Student: How does a nanobody grip a surface where greasy side chains lie among acids and bases? Burying the first can strand the second without water or a partner. The target is the bacterial RNA-binding protein YhbY.

Target: MLTTKQTVKLRSMAMNLKDIFQVGKEGLSHNIIKGIRDAIEAHELVKISVLKTVETPIKEIALDIASQTNSQLVQIIGRNIVLYRASKKRIIKF

Starting nanobody: QVQLQESGGGLVQAGGSLRLSCAASGSISSPDSRGWYRQAPGKQREFVAISFKKSIYYAGSVKGRFTISRDNAKNTVYLQMNSLEPEDTAVYYCNVRKGVKQYWGQGTQVTVSA

Predicted complex (target, then binder):
């Protein structure tokens, strides 16, 4: 569980990240979930965008992705979703 | 400071092939990912291909036609683009990420004529 200070730090770091994947009309396929999971393992902090053509509410998609990738939802900014999970490499230090 | 240099773009007829290269200058020890993105005029930048240490992912629109690869000795990542279509016309950008740091190239133009 992230503390408030940890969350603030992660949000600051995420401001300059570009989204690594785009979720479209096909939704959360097995392939994109696996890709997001690998990205989180490699980077710990990632940004995902959800295309405007997707009608599912952004918060519902964000919680679904976080659940399927075993990650924490750090922030939703418009149609961008920021996810975090610590790895054994401890890339991000608090 | 790391600089990425893309090359291999150009004009090609539909059905043709191009091979993009992205060479990194400077020191990035063991990048976590290497990837290709593209941006067509008037559209947002989109994902094309990304290589993690043990896995590779492609956008659905290019899967089966494009192949990402790398030569670690030359610190270079490649994108082999086959069966090109006019819809592949875009500026292609190389991306390398280590930890929270991202590095982007300046882009190379690919134009596919009918």
């Amino acid at each position: 569980m992230l503390t408030t200070k940890q969350t603030v730090k992660l949000r600051s770091m995420a401001m300059n990240l570009k989204d690594i994947f785009q979720v479209g009309k096909e939704g959360l396929s097995h392939n994109i979930i696996k890709g997001i999971r690998d990205a989180i393992e490699a980077h710990e902090l990632v940004k995902i965008s959800v295309l405007k053509t997707v009608e599912t509410p952004i918060k519902e998609i964000a919680l679904d992705i976080a659940s399927q990738t075993n990650s924490q939802l750090v922030q939703i900014i418009g149609r961008n979703i920021v996810l975090y999970r610590a790895s054994k490499k401890r890339i991000i230090k608090f | 400071q790391v600089q990425l240099q893309e090359s291999g773009g150009g004009l090609v007829q539909a059905g043709g092939s191009l091979r993009l290269s992205c060479a990194a200058s400077g020191s990035i020890s063991s990048p976590d990912s290497r990837g290709w993105y593209r941006q067509a005029p008037g559209k947002q930048r989109e994902f094309v291909a990304i290589s993690f240490k043990k896995s590779i992912y492609y956008a659905g629109s290019v899967k089966g036609r494009f192949t990402i690869s790398r030569d670690n000795a030359k610190n270079t990542v490649y994108l082999q683009m086959n069966s090109l279509e006019p819809e592949d016309t875009a500026v292609y950008y190389c991306n390398v990420r280590k930890g929270v740091k991202q590095y982007w190239g300046q882009g190379t133009q690919v134009t596919v004529s009918a």

Tutor: It has to match both shape and charge. Every structure and outcome here comes from computation, and none is confirmed by experiment. Numbering runs sequentially along each chain, with no antibody scheme. Mutated residues are the nanobody's, and the partners they touch are the target's. Each step modifies the template, the best design so far.

Student: Take R34M, K53R and R97Y. Arg34 has no steady contact, Lys53 sits near the like-charged Lys89, and Arg97 in CDR3 touches His43 and hydrogen-bonds to the Leu45 backbone. Might this variant bind more poorly?

Tutor: No, it should bind better, and it becomes the template. Tyr97 lies against Ile20 and His43, while Met34 and Arg53 make no steady contact. Added ring packing and relief of repulsion could both contribute.

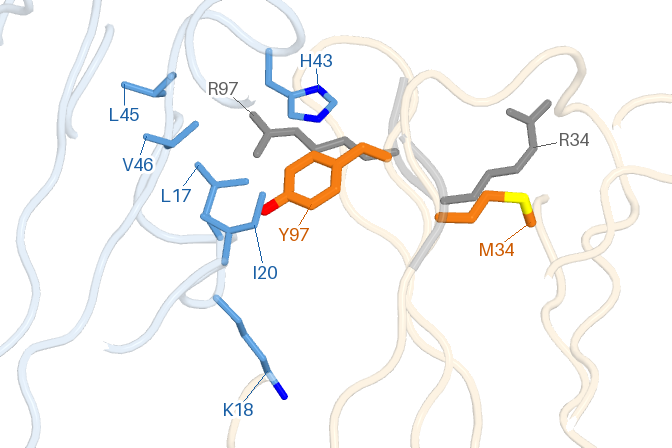
R97Y and R34M with target Ile20, His43 and Leu45, showing old side chains in gray, new ones in orange and target residues in blue. Only one of the repeated predictions is pictured each time, with dashes for its possible hydrogen bonds; some don't hold up in repeat predictions, and the text doesn't count them.

Student: Ser33 in CDR1 hydrogen-bonds to His43. Gln102 in CDR3 rests on Leu17 and Lys18, bonding to the latter's backbone. Do S33N and Q102D weaken or strengthen binding?

Tutor: They weaken predicted binding greatly, leaving no reliable pose. Asparagine may crowd His43, or aspartate may be too short to replace glutamine.

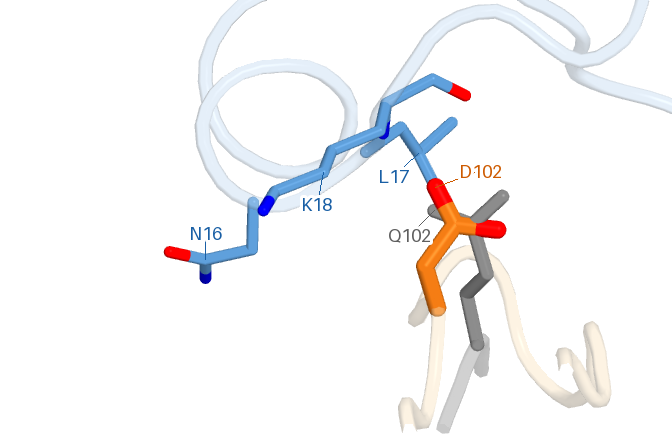
Q102D overlaid on the template, with target Asn16, Leu17 and Lys18.

Student: Asp32 forms a salt bridge with Lys89, and Ser33 has its bond to His43. Do D32S and S33R strengthen or weaken the complex?

Tutor: They weaken it sharply in the prediction, and no convincing arrangement emerges. Removing an acid and adding a bulky base near Lys89 may be unfavorable.

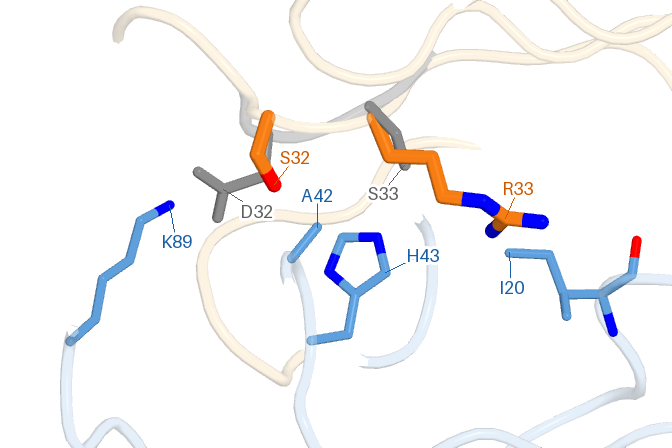
S33R and D32S overlaid on the template, with target Ala42, His43 and Lys89.

Student: Now S33N, at that His43 contact, comes with F52W. Phe52 in CDR2 covers Ile20, Phe21, Asp38, Ala39 and Ala42. Might binding be poorer?

Tutor: Yes, far poorer binding is expected, with no dependable pose. Tryptophan may be too large, although S33N alone could account for both losses it appears in.

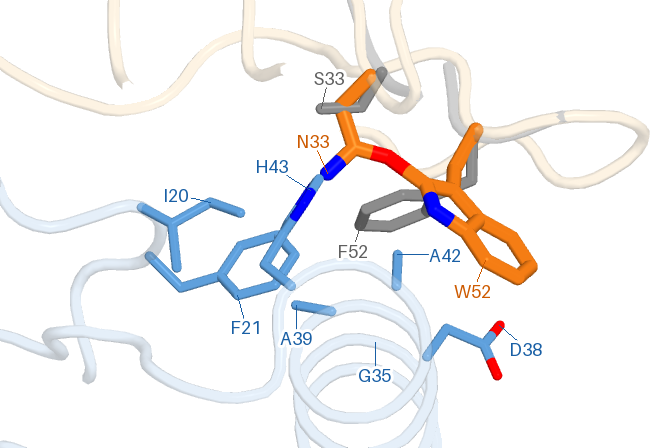
F52W and S33N overlaid on the template, with target Phe21, Asp38, Ala39 and His43.

Student: Do P31S and F52V weaken or strengthen binding? Pro31 has no steady contact, and Phe52 covers that same patch.

Tutor: They strengthen predicted binding, giving the next template. Ser31 grazes Ala42, His43 and Lys89, and Val52 touches Asp38 and Ala39. The nanobody's framework Tyr37 trades its backbone bond from Ile20 to Asp19. A smaller side chain or a more flexible loop may let the surfaces settle together.

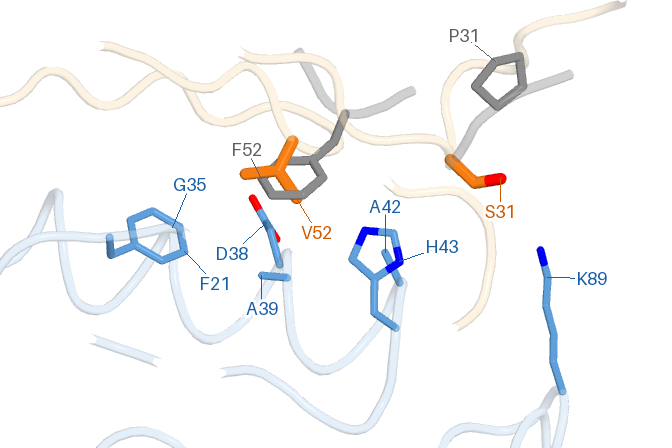
F52V and P31S with target Asp38, Ala39, His43 and Lys89.

Student: Tyr97 now contacts Leu17, Ile20 and His43 and bonds to the Leu45 backbone. Does Y97K strengthen or weaken the complex?

Tutor: It weakens the modelled complex severely, and the pose becomes uncertain. Arginine was accommodated here, so charge alone is an unlikely explanation. Lysine lacks the flat face that arginine and tyrosine share.

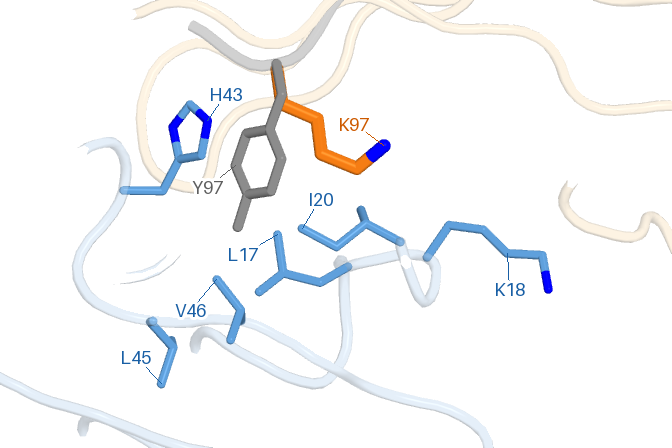
Y97K overlaid on the template, with target Leu17, Ile20, His43 and Leu45.

Student: Tyr57 in CDR2 touches Phe21 and Ile32 and bonds to the Gln22 backbone. Gly99 in CDR3 bonds through its backbone to His43. Might Y57F with G99S bind more poorly?

Tutor: Yes, poorer binding is expected. Ser99 keeps the backbone bond. Phe57 adds contact with Asn31 and Gly35 but loses the Gln22 bond, and the nanobody's Ile50 leaves Phe21. Either mutation could be responsible.

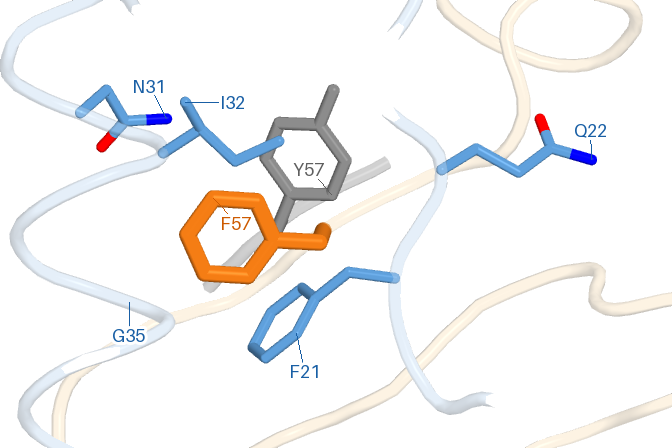
Y57F with target Phe21, Gln22, Asn31, Ile32 and Gly35.

Student: Next are S33H, K98E and Q102M. Ser33 bonds to His43, Lys98 only brushes it, and Gln102 holds Leu17 and Lys18. Do they weaken or strengthen binding?

Tutor: They weaken it, by prediction. His33 keeps the His43 bond and reaches Ile20, while Glu98 stays marginal. Met102 retains the packing but cannot bond to the Lys18 backbone, which is one possible cost.

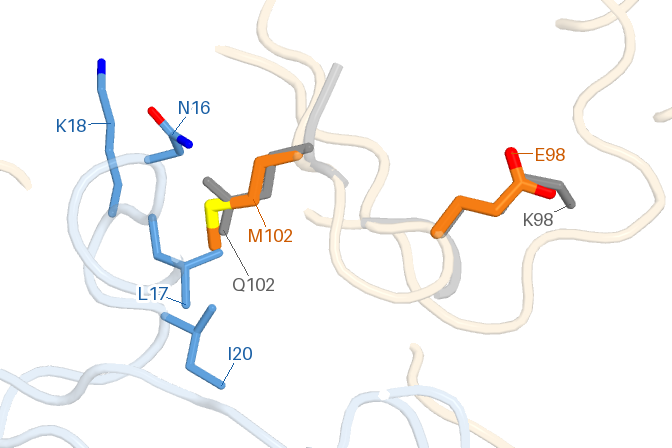
Q102M and K98E with target Leu17, Lys18 and Ile20.

Student: Ile50 touches Ile20 and Phe21, Tyr57 touches Phe21 and Ile32, and Tyr97 touches Leu17, Ile20 and His43. Do I50L, Y57K and Y97S strengthen or weaken the complex?

Tutor: They are predicted to weaken it greatly, with no credible pose. Losing both rings probably strips away much nonpolar packing.

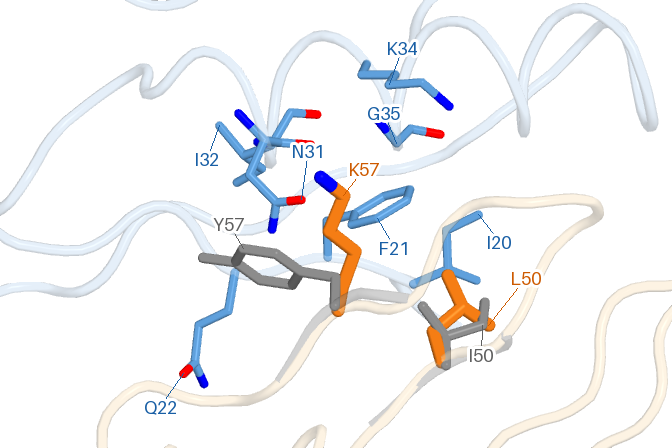
Y57K and I50L overlaid on the template, with target Ile20, Phe21 and Ile32.

Student: Ser31 grazes Ala42, His43 and Lys89, Ser55 bonds to Lys34 and Asp38, and Gly99 bonds to His43. Might S31P, S55G and G99D give poorer binding?

Tutor: Yes, much poorer binding is expected. Pro31 makes no steady contact and Gly55 loses serine's hydrogen bonds. Asp99 keeps its backbone bond but puts a charge against the greasy Ile91. Both the lost bonds and that mismatch may matter.

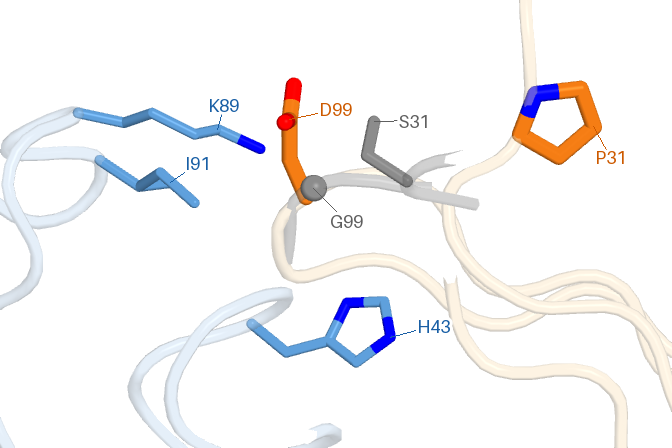
G99D and S31P with target His43, Lys89 and Ile91.

Student: Does Y57M alone weaken or strengthen binding? Tyr57 has its contacts with Phe21, Ile32 and the Gln22 backbone.

Tutor: Neither; predicted binding is steady, and the template stays. Met57 rests on Phe21 and Gly35, so the ring and hydroxyl seem dispensable. That casts some suspicion on G99S in the earlier pair, though methionine may simply fit better than phenylalanine.

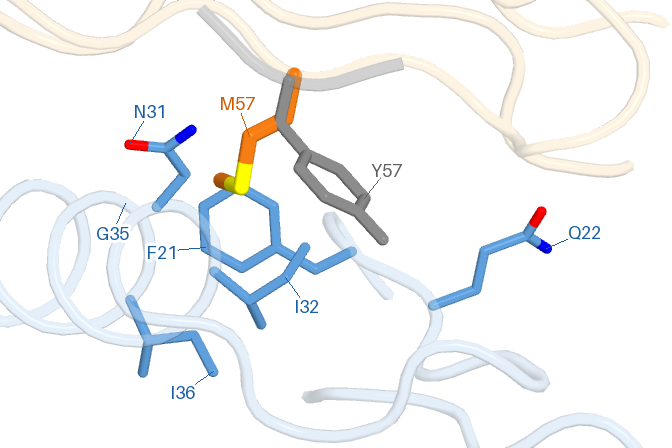
Y57M with target Phe21, Gln22, Ile32 and Gly35.

Student: Gln102 lies on Leu17 and Lys18 and bonds to the Lys18 backbone. Does Q102R strengthen or weaken the complex?

Tutor: It weakens the computed complex greatly. Arg102 bonds to the backbones of Lys18 and Asp19 but leaves Leu17, and the nanobody's Tyr37 and Arg45 lose their bonds to that loop. A bulky positive group beside Lys18 may disturb the fit.

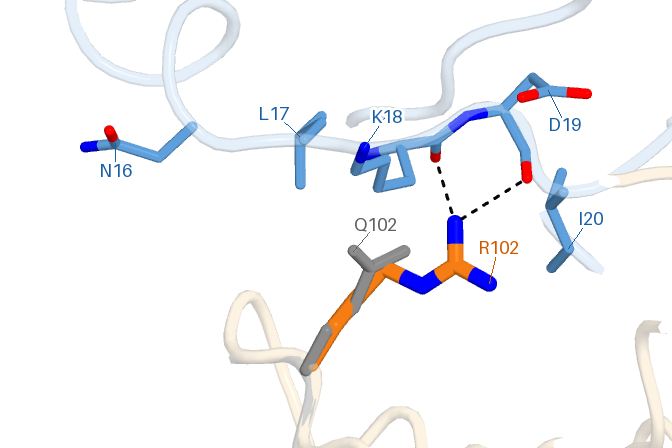
Q102R with target Leu17, Lys18 and Asp19.

Student: Tyr97 sits among Leu17, Ile20 and His43, and Gly99 bonds to His43. Might Y97N with G99Y bind more poorly?

Tutor: Yes, it should bind far more poorly, and its placement is unreliable. Asparagine probably underfills the ring's space, and tyrosine may not fit where glycine does.

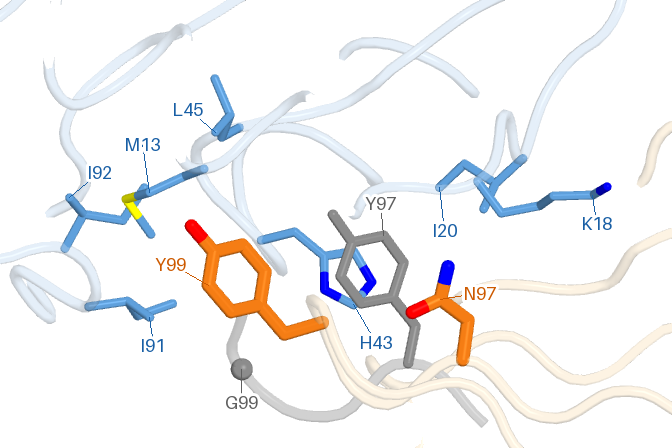
Y97N and G99Y with target Ile20, His43, Leu45 and Ile91.

Student: Val100 in CDR3 nestles against Met13, Ile91 and Ile92. Does V100M weaken or strengthen binding?

Tutor: It weakens predicted binding. Met100 keeps those partners and adds Leu45, so the contacts don't explain the loss. Immobilizing a longer, flexible chain may cost more than it gains.

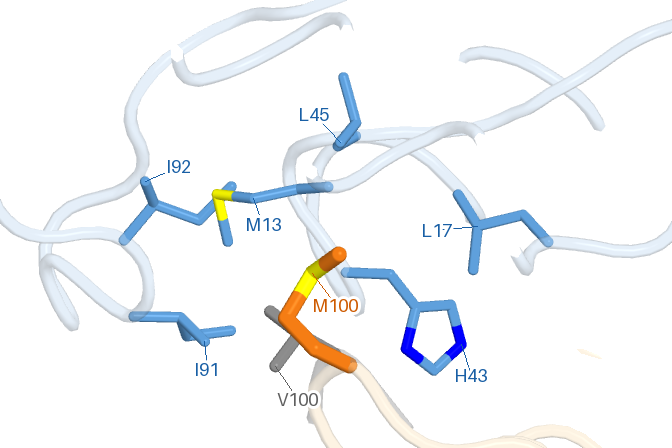
V100M with target Met13, Leu45, Ile91 and Ile92.

Student: Ser55 in CDR2 hydrogen-bonds to Lys34 and Asp38. Does S55K strengthen or weaken the complex?

Tutor: It strengthens the modelled complex and is carried into the template. Lys55 gives up those bonds for a salt bridge with Asp38, and the nanobody's Tyr37 returns to Ile20. Pairing with the helix's acid is the likely benefit.

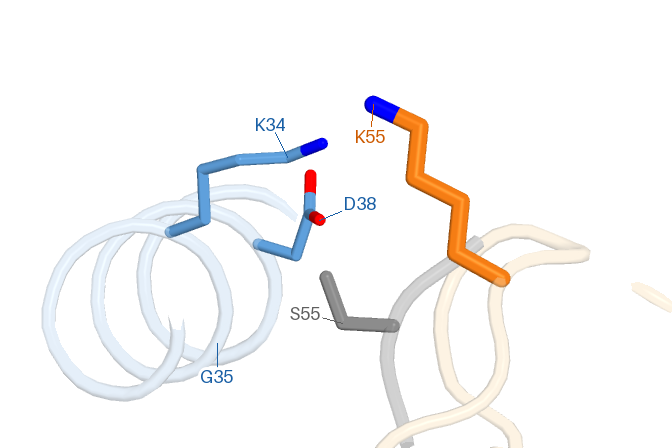
S55K with target Lys34, Gly35 and Asp38.

Student: Arg53 now forms a salt bridge with Asp38 and touches Glu41 and Ala42. Tyr97 retains its packing and its Leu45 bond. Might R53N with Y97F bind more poorly?

Tutor: No, binding should be similar, so the template stays. Asn53 has no steady contact, while Phe97 still meets Leu17, Ile20 and His43 without the hydrogen bond. The ring seems to matter more than its hydroxyl, and Lys55 may suffice for Asp38, though the mutations could offset each other.

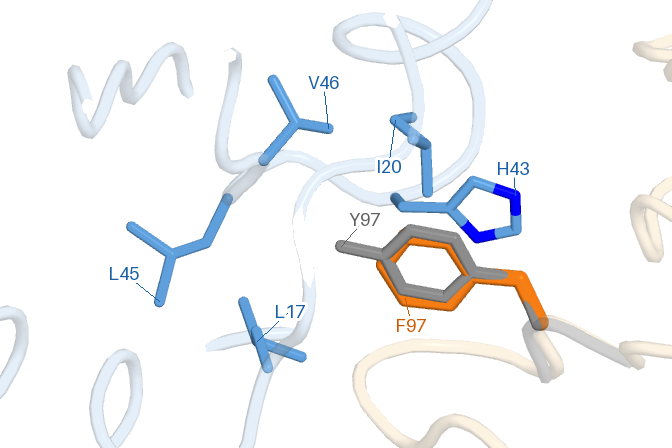
Y97F with target Leu17, Ile20, His43 and Leu45.

Student: Ile50 touches Phe21, Tyr57 now lies along Lys34 and Gly35 and bonds to Asp38, and Gly99 bonds to His43. Do I50Y, Y57R and G99D weaken or strengthen binding?

Tutor: They weaken predicted binding greatly, with no trustworthy pose. Crowding at Phe21, repulsion from Lys34 and an acid near Ile91 are all possible causes.

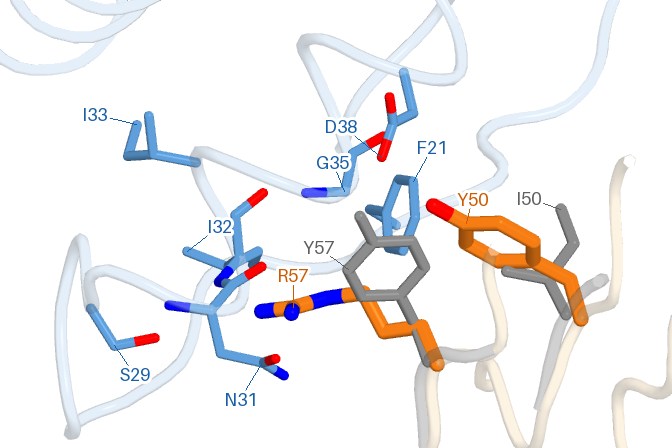
Y57R and I50Y overlaid on the template, with target Phe21, Ile32, Gly35 and Asp38.

Student: Which design is best overall?

Tutor: The one carrying P31S, R34M, F52V, K53R, S55K and R97Y. It is predicted to bind far better than the start, with a confidently modelled interface.

Final nanobody: QVQLQESGGGLVQAGGSLRLSCAASGSISSSDSMGWYRQAPGKQREFVAISVRKKIYYAGSVKGRFTISRDNAKNTVYLQMNSLEPEDTAVYYCNVYKGVKQYWGQGTQVTVSA

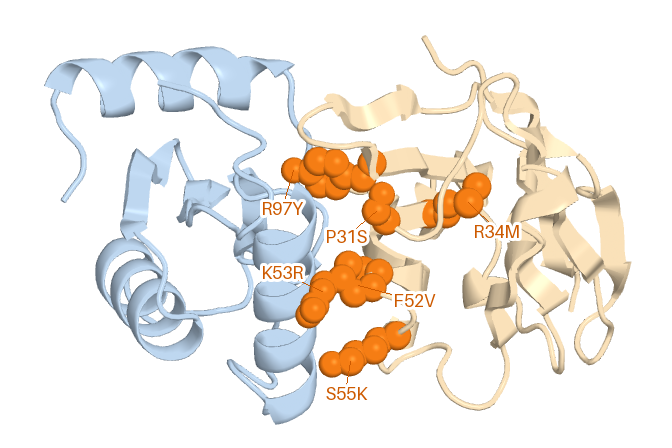
The whole final complex, with the target pale blue, the nanobody pale orange and side chains that differ from the start as orange spheres.

Student: So what does this target want from a binder?

Tutor: The predictions favor an aromatic ring at nanobody position 97 against Leu17, Ile20 and His43, lysine at 55 for Asp38, compact valine at 100 against Met13, Ile91 and Ile92, and glutamine at 102 along Leu17 and Lys18. Position 57 accepts tyrosine or methionine. The framework's Tyr37, Arg45, Phe47 and Trp104 hold the target's stretch from Lys18 to Gln22.

Small residues also appear favored, with serine at 33, valine at 52 and glycine at 99, as does isoleucine at 50, though these positions only change alongside others. The clearest things to avoid are lysine at 97, methionine at 100 and arginine at 102. Extra contacts or hydrogen bonds do not by themselves bring better predicted binding.